# Fitting a minibinder to archease

A lone arginine sits among the acidic and hydrophobic side chains of one helix in our target, archease from the TACK group of archaea. A 63-residue minibinder is modelled against this helix. All structures and binding effects here are computed estimates that only experiments could confirm.

Target sequence: MVSMTGGYRFLPHTADIKVEAWGSDLEEAFKYAGIAFSDIIVDVSKVKKKLSREFDADGGDIQELLYNFIERLILFVDLENIIFSDFNIDMKKASTYILNCTAYGDYIDPDIHGYKTLVKAITYHEMEIIEMPEKILIRYVVDI

Starting binder: MDEEKLDEEFAKKVMEEIMKALKKAGPDPEKRYELRKELVAEFKEYLEKNGGRDFLEYLKRRQ

The binder's first helix lays Met15, Ile18 and Met19 across target Arg72, Leu75, Phe76 and Leu79. Its second helix brings Arg32 to target Glu71 and Arg36 to the backbone of target Lys120. Each design mutates the parent, the best binder so far, and is compared with it.

## The first helix and its polar neighbours

What do Glu16Asp and Leu22Gln do in the first helix? Predicted binding is improved, and both are kept. Binder Glu16 only grazes target Arg72, whereas the shorter aspartate forms a salt bridge with it. That probably outweighs the packing that position 22 loses against target Glu71.

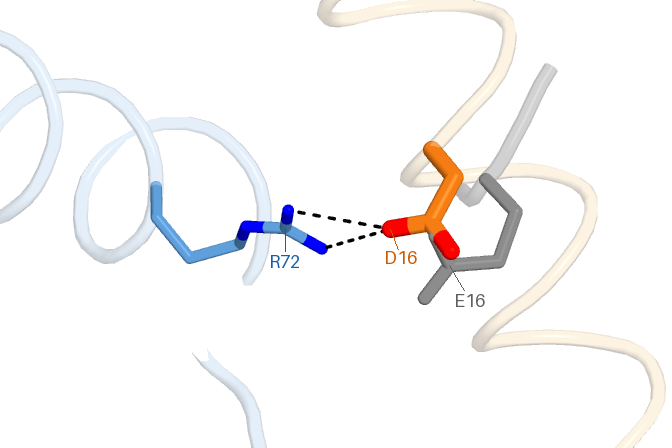
Glu16Asp beside target Arg72, with the old side chain gray, the new one orange and the target blue. Throughout, dashed lines are the polar contacts of just the one model drawn; only those that persist from model to model count as bonds in the text.

How does the new parent take Lys23Glu and Arg32Val? The design scores far below it and has no reliable pose. The original residues form salt bridges with target Asp58 and Glu71, respectively, so reversing one charge and removing the other plausibly mismatches this acidic surface.

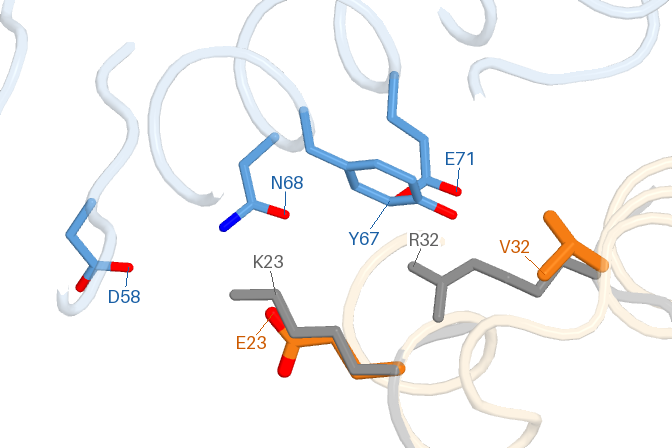
Arg32Val and Lys23Glu laid onto the parent's pose, near target Asp58, Tyr67 and Glu71.

What about Met19Tyr, Gln22Tyr, Pro29Tyr and Tyr33Glu? The modelled interaction gets weaker. The tyrosines all find packing, but position 19 leaves target Leu75 and reaches toward target Asp58, while binder Glu33 approaches the like charge of target Asp143. Either change could contribute.

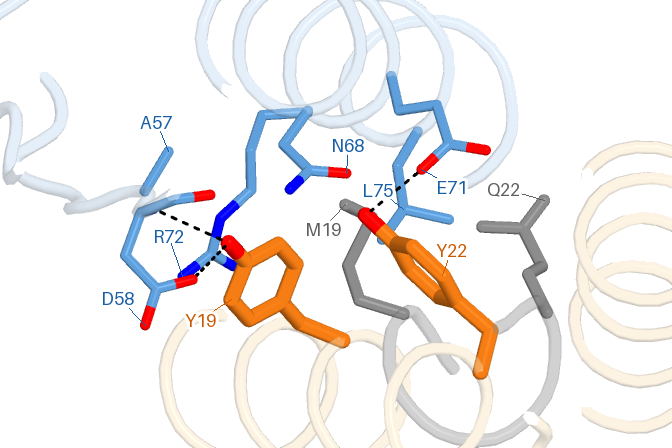
Met19Tyr and Gln22Tyr with target Asp58, Glu71, Arg72 and Leu75.

Where do Lys5His, Lys12Ser, Met19Gln and Asn50Gly lead? This design comes out ahead in the prediction and becomes the parent. Binder Ser12 hydrogen-bonds to target Arg72 through backbone and side chain. Binder Gln19 keeps methionine's packing while adding hydrogen bonds to target Glu71, Arg72 and the Asn68 backbone. These likely matter more than the loop mutations, which make no steady contact.

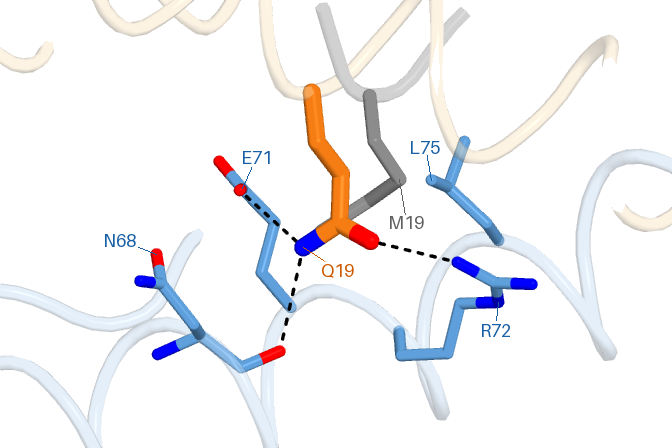
Met19Gln among target Asn68, Glu71, Arg72 and Leu75.

## The ends and faces of the helices

What follows from Met1Asn, Asp2Pro, Glu8Pro and Pro29Ser? The modelled interaction gets stronger, so all four carry forward. Position 8 loses its salt bridge to target Arg53 but still rests against it. New hydrogen bonds may compensate, from binder Ser29 to target Asp143 and from the binder's Glu4 backbone to target Tyr107.

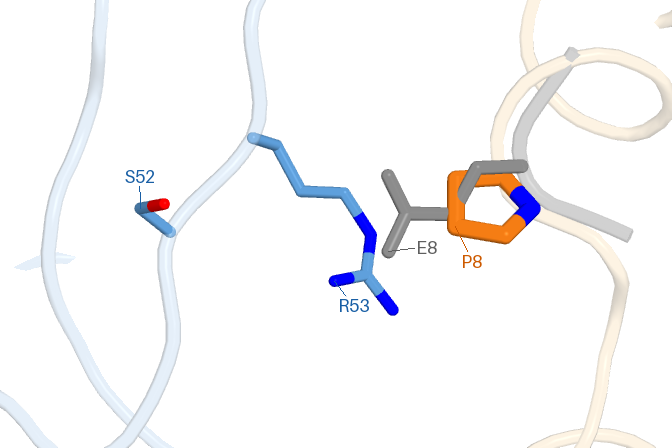
Glu8Pro beside target Ser52 and Arg53.

How do the aromatics of Ser12Trp, Met15Trp and Asp16Tyr fare? Predicted binding is greatly reduced. Target Arg72 loses its hydrogen bonds to position 12 and its salt bridge to position 16, and binder Trp15 misses target Phe76, Leu79 and Glu80, all reached by methionine. A bigger side chain need not cover more of the target.

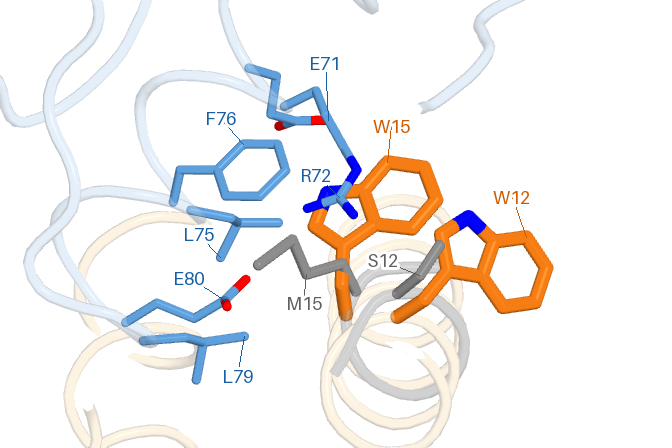
Met15Trp and Ser12Trp with target Arg72, Leu75, Phe76 and Leu79.

And Glu3Lys, Ser12Glu, Arg36Ile and Val40Tyr? The design falls far behind in the prediction, with no dependable placement. In the parent, Ser12 bonds to target Arg72, Arg36 links target Asp78 with the Lys120 backbone, and Val40 lies against target Asp78 and Leu79. Disturbing any of these could be responsible.

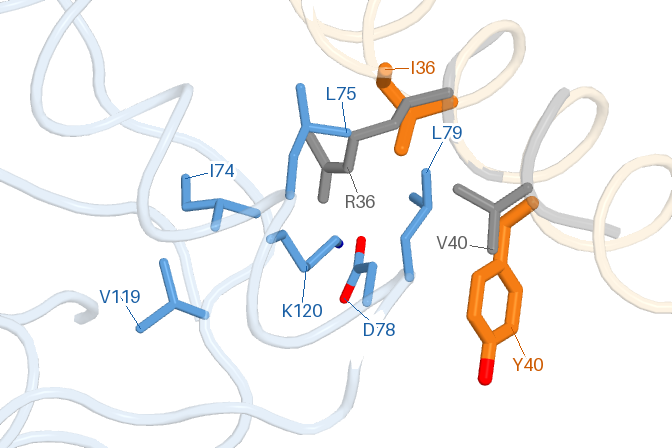
Arg36Ile and Val40Tyr superimposed on the parent's pose, near target Asp78, Leu79 and Lys120.

What happens away from the interface, with Ala25Leu, Glu34Lys and Gly51Lys? The design scores above the parent and replaces it. None of these positions steadily touches the target before or after, so their contacts offer no explanation. Elsewhere, binder His5 and Pro27 meet target Tyr107 and Tyr124, while binder Glu3 and Glu4 lose contacts.

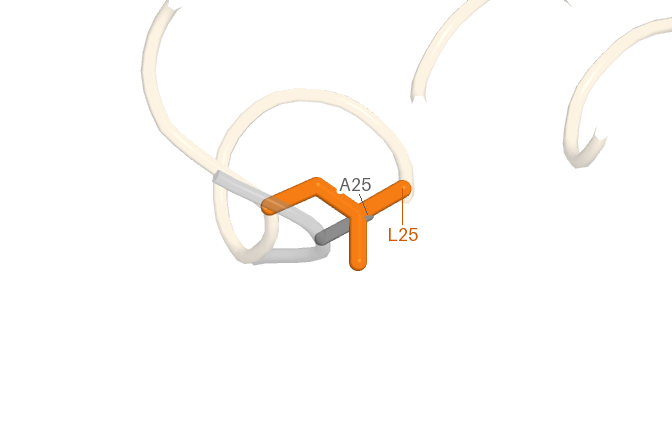
Ala25Leu, with no target residue close enough to draw.

What comes of pairing Asp16Trp with Phe43Gln? The modelled interaction gets much weaker. Binder Gln43 still lies against target Leu79, but tryptophan cannot replace the salt bridge to target Arg72, and binder Ser12 loses its bonds there too. The aspartate may help hold the arginine where the serine can reach it.

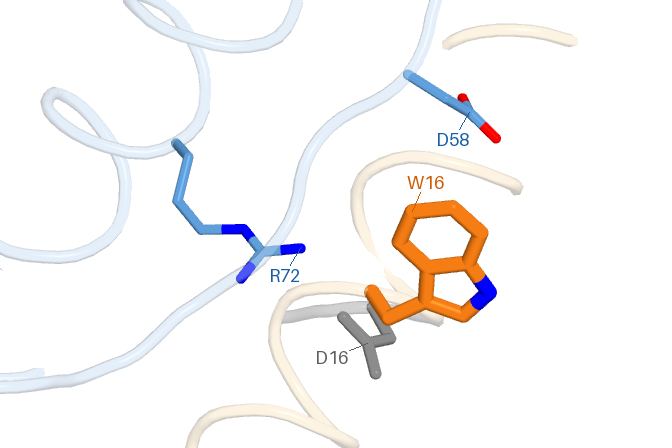
Asp16Trp near target Asp58 and Arg72.

## Around target Lys120 and Arg72

How do Ser12Thr, Arg32Phe, Tyr33Trp and Arg36Ala compare with the parent? They score far below it, and the binder's position becomes uncertain. Removing both arginines removes the partners of target Glu71 and Asp78. This is a likely cause, though the other mutations cannot be cleared.

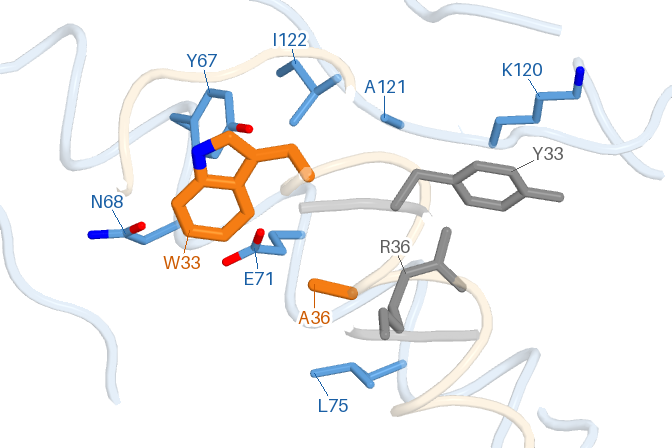
Arg36Ala and Tyr33Trp laid onto the parent's pose, near target Leu75, Lys120 and Ala121.

What is the effect of Pro8Met, Ser29Ala, Tyr33Val and Lys44Ile? Predicted binding is sharply reduced, and no trustworthy pose emerges. Alanine cannot keep serine's side-chain bond to target Asp143, and the parent's packing against target Arg53 and Lys120 may suffer, but the cause remains unresolved.

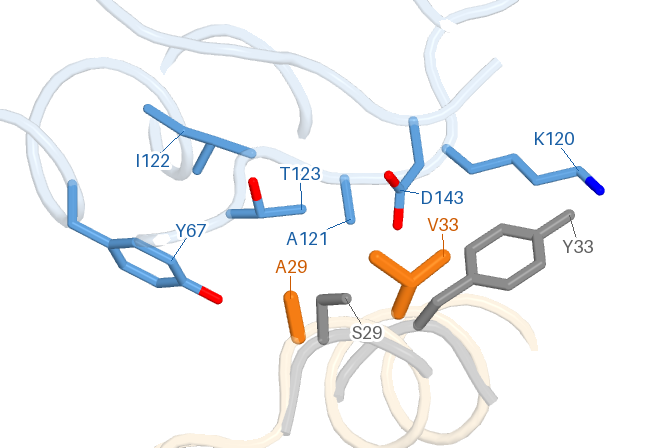
Ser29Ala and Tyr33Val placed on the parent's pose, near target Lys120, Thr123 and Asp143.

Where do Leu6Met, Ser12Tyr, Tyr33Phe and Lys44Asn leave the design? It comes out behind in the prediction. Binder Phe33 still meets target Lys120, while binder Tyr12 packs against target Phe55 and Arg72 without serine's hydrogen bonds. Packing seems a poor substitute for those bonds.

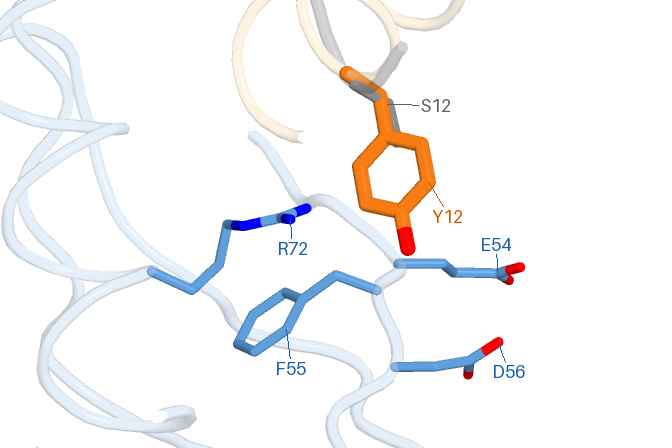
Ser12Tyr beside target Phe55 and Arg72.

What do Asp16Ser, Ile18Met and Gln19Asn bring? The modelled interaction gets far weaker. Binder Met18 adds contact with target Leu79, but position 16 trades its salt bridge for a hydrogen bond and binder Ser12 releases target Arg72. Asparagine, one carbon shorter than glutamine, apparently cannot reach target Asn68 and Glu71.

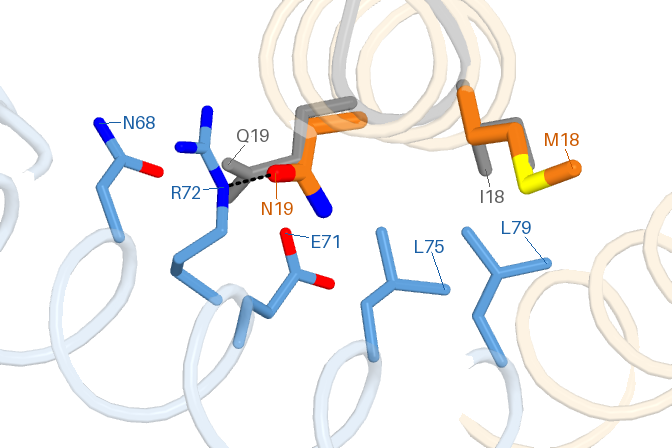
Gln19Asn and Ile18Met with target Asn68, Glu71, Arg72 and Leu79.

How about Leu6Phe, Ser29Pro and Tyr33Ala? Predicted binding is reduced. Binder Phe6 gains packing against target Leu79 and Glu80, but proline gives up the hydrogen bond to target Asp143 and alanine hardly reaches target Lys120. This design alone cannot separate those effects.

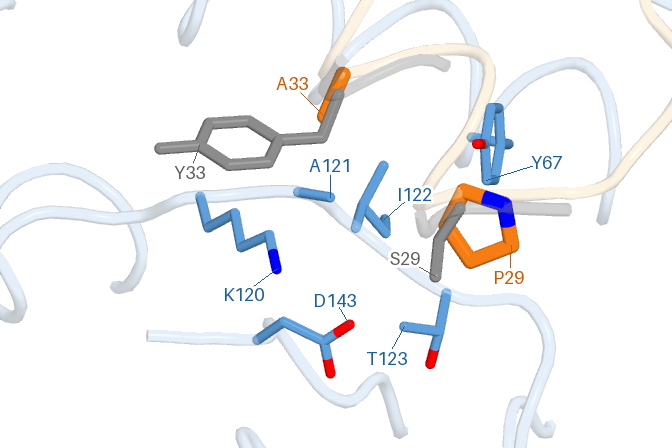
Ser29Pro and Tyr33Ala near target Lys120, Thr123 and Asp143.

## The rim and the hydrophobic centre

What do His5Arg and Val14Ile do? Predicted binding is essentially unchanged, and the parent stays. Position 5 loses its hydrogen bond to target Tyr107 but keeps its packing, and isoleucine, like valine, only brushes target Leu79.

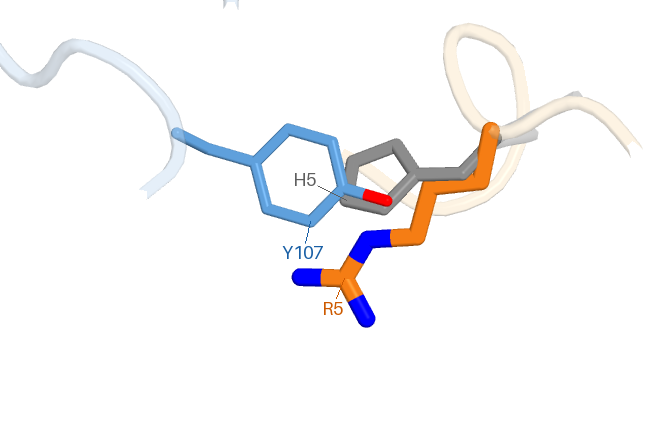
His5Arg beside target Tyr107.

How does the centre respond to Met15Asn with Ile18Met? The design scores far below the parent. Binder Asn15 hydrogen-bonds to target Arg72 but loses target Phe76 and Glu80, and binder Ser12 loses its own bonds to the arginine. A short polar residue probably suits this greasy patch poorly, although Ile18Met may share the blame.

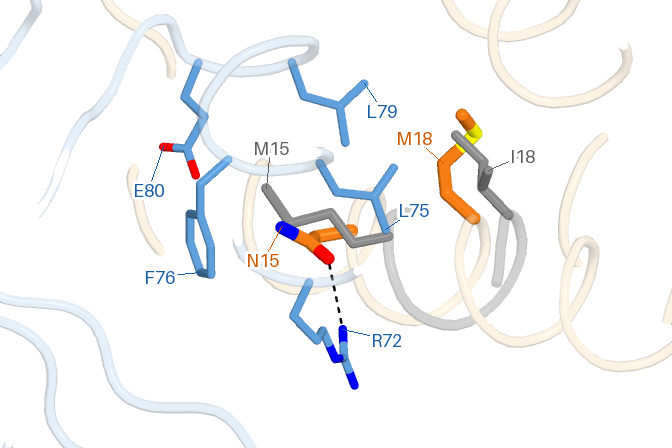
Met15Asn and Ile18Met with target Arg72, Leu75, Phe76 and Leu79.

What if Tyr33Ala comes with Phe55Tyr? Predicted binding is improved, and both are kept. Binder Ala33 largely withdraws from target Lys120, and position 55, in the third helix, has no steady contact, so neither explains the gain directly. Elsewhere, binder Gln22 settles against target Glu71 and binder Lys44 bonds to the target's Asp78 backbone. The earlier loss with Tyr33Ala may therefore stem from its companions.

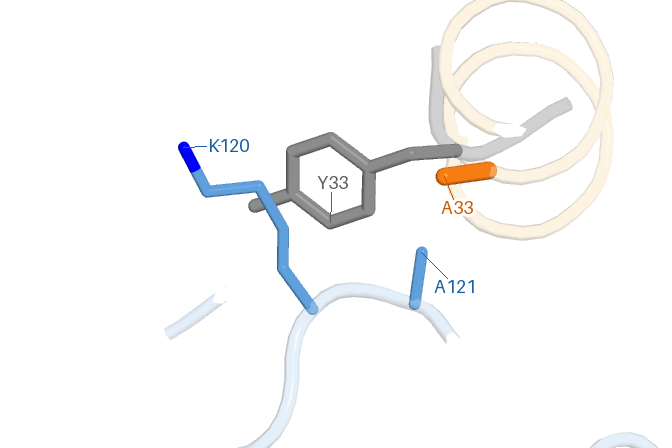
Tyr33Ala near target Lys120 and Ala121.

## The whole interface

The design that adds Tyr33Ala and Phe55Tyr is the best overall, scoring far above the start with a confidently predicted interface.

Final binder: NPEEHLDPEFASKVMDEIQKAQKKLGPDSEKRAKLRKELVAEFKEYLEKGKGRDYLEYLKRRQ

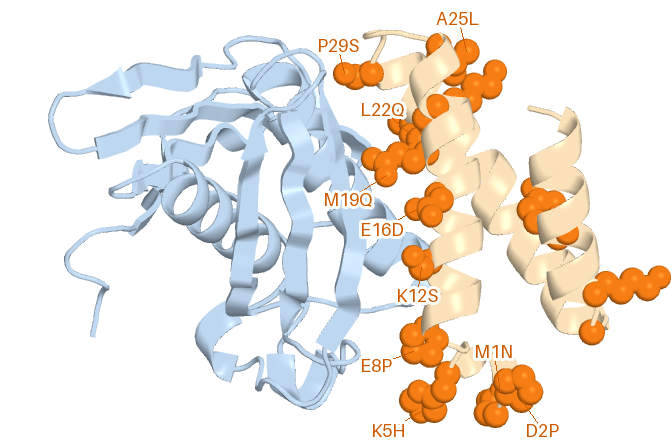
The final complex, with the target pale blue, the binder pale orange and side chains that differ from the start as orange spheres.

The predictions favor a first helix that surrounds target Arg72 with well-fitted polar groups: a small serine at 12, a negative aspartate at 16 and a glutamine at 19, long enough to reach target Asn68 and Glu71. Beside them, the binder's flexible Met15 covers target Leu75, Phe76 and Leu79, supported by hydrophobic binder Ile18 and Phe43. Positive binder residues Lys23, Arg32 and Arg36 pair with target Asp58, Glu71 and Asp78, respectively. Binder position 33 needs no aromatic ring.

Because the mutations come in groups, these preferences are inferences. On the binder, the predictions argue against bulky aromatics at 12, 15, 16 and 19, a short polar side chain at 15 or 19, and loss of the charges that complement the target.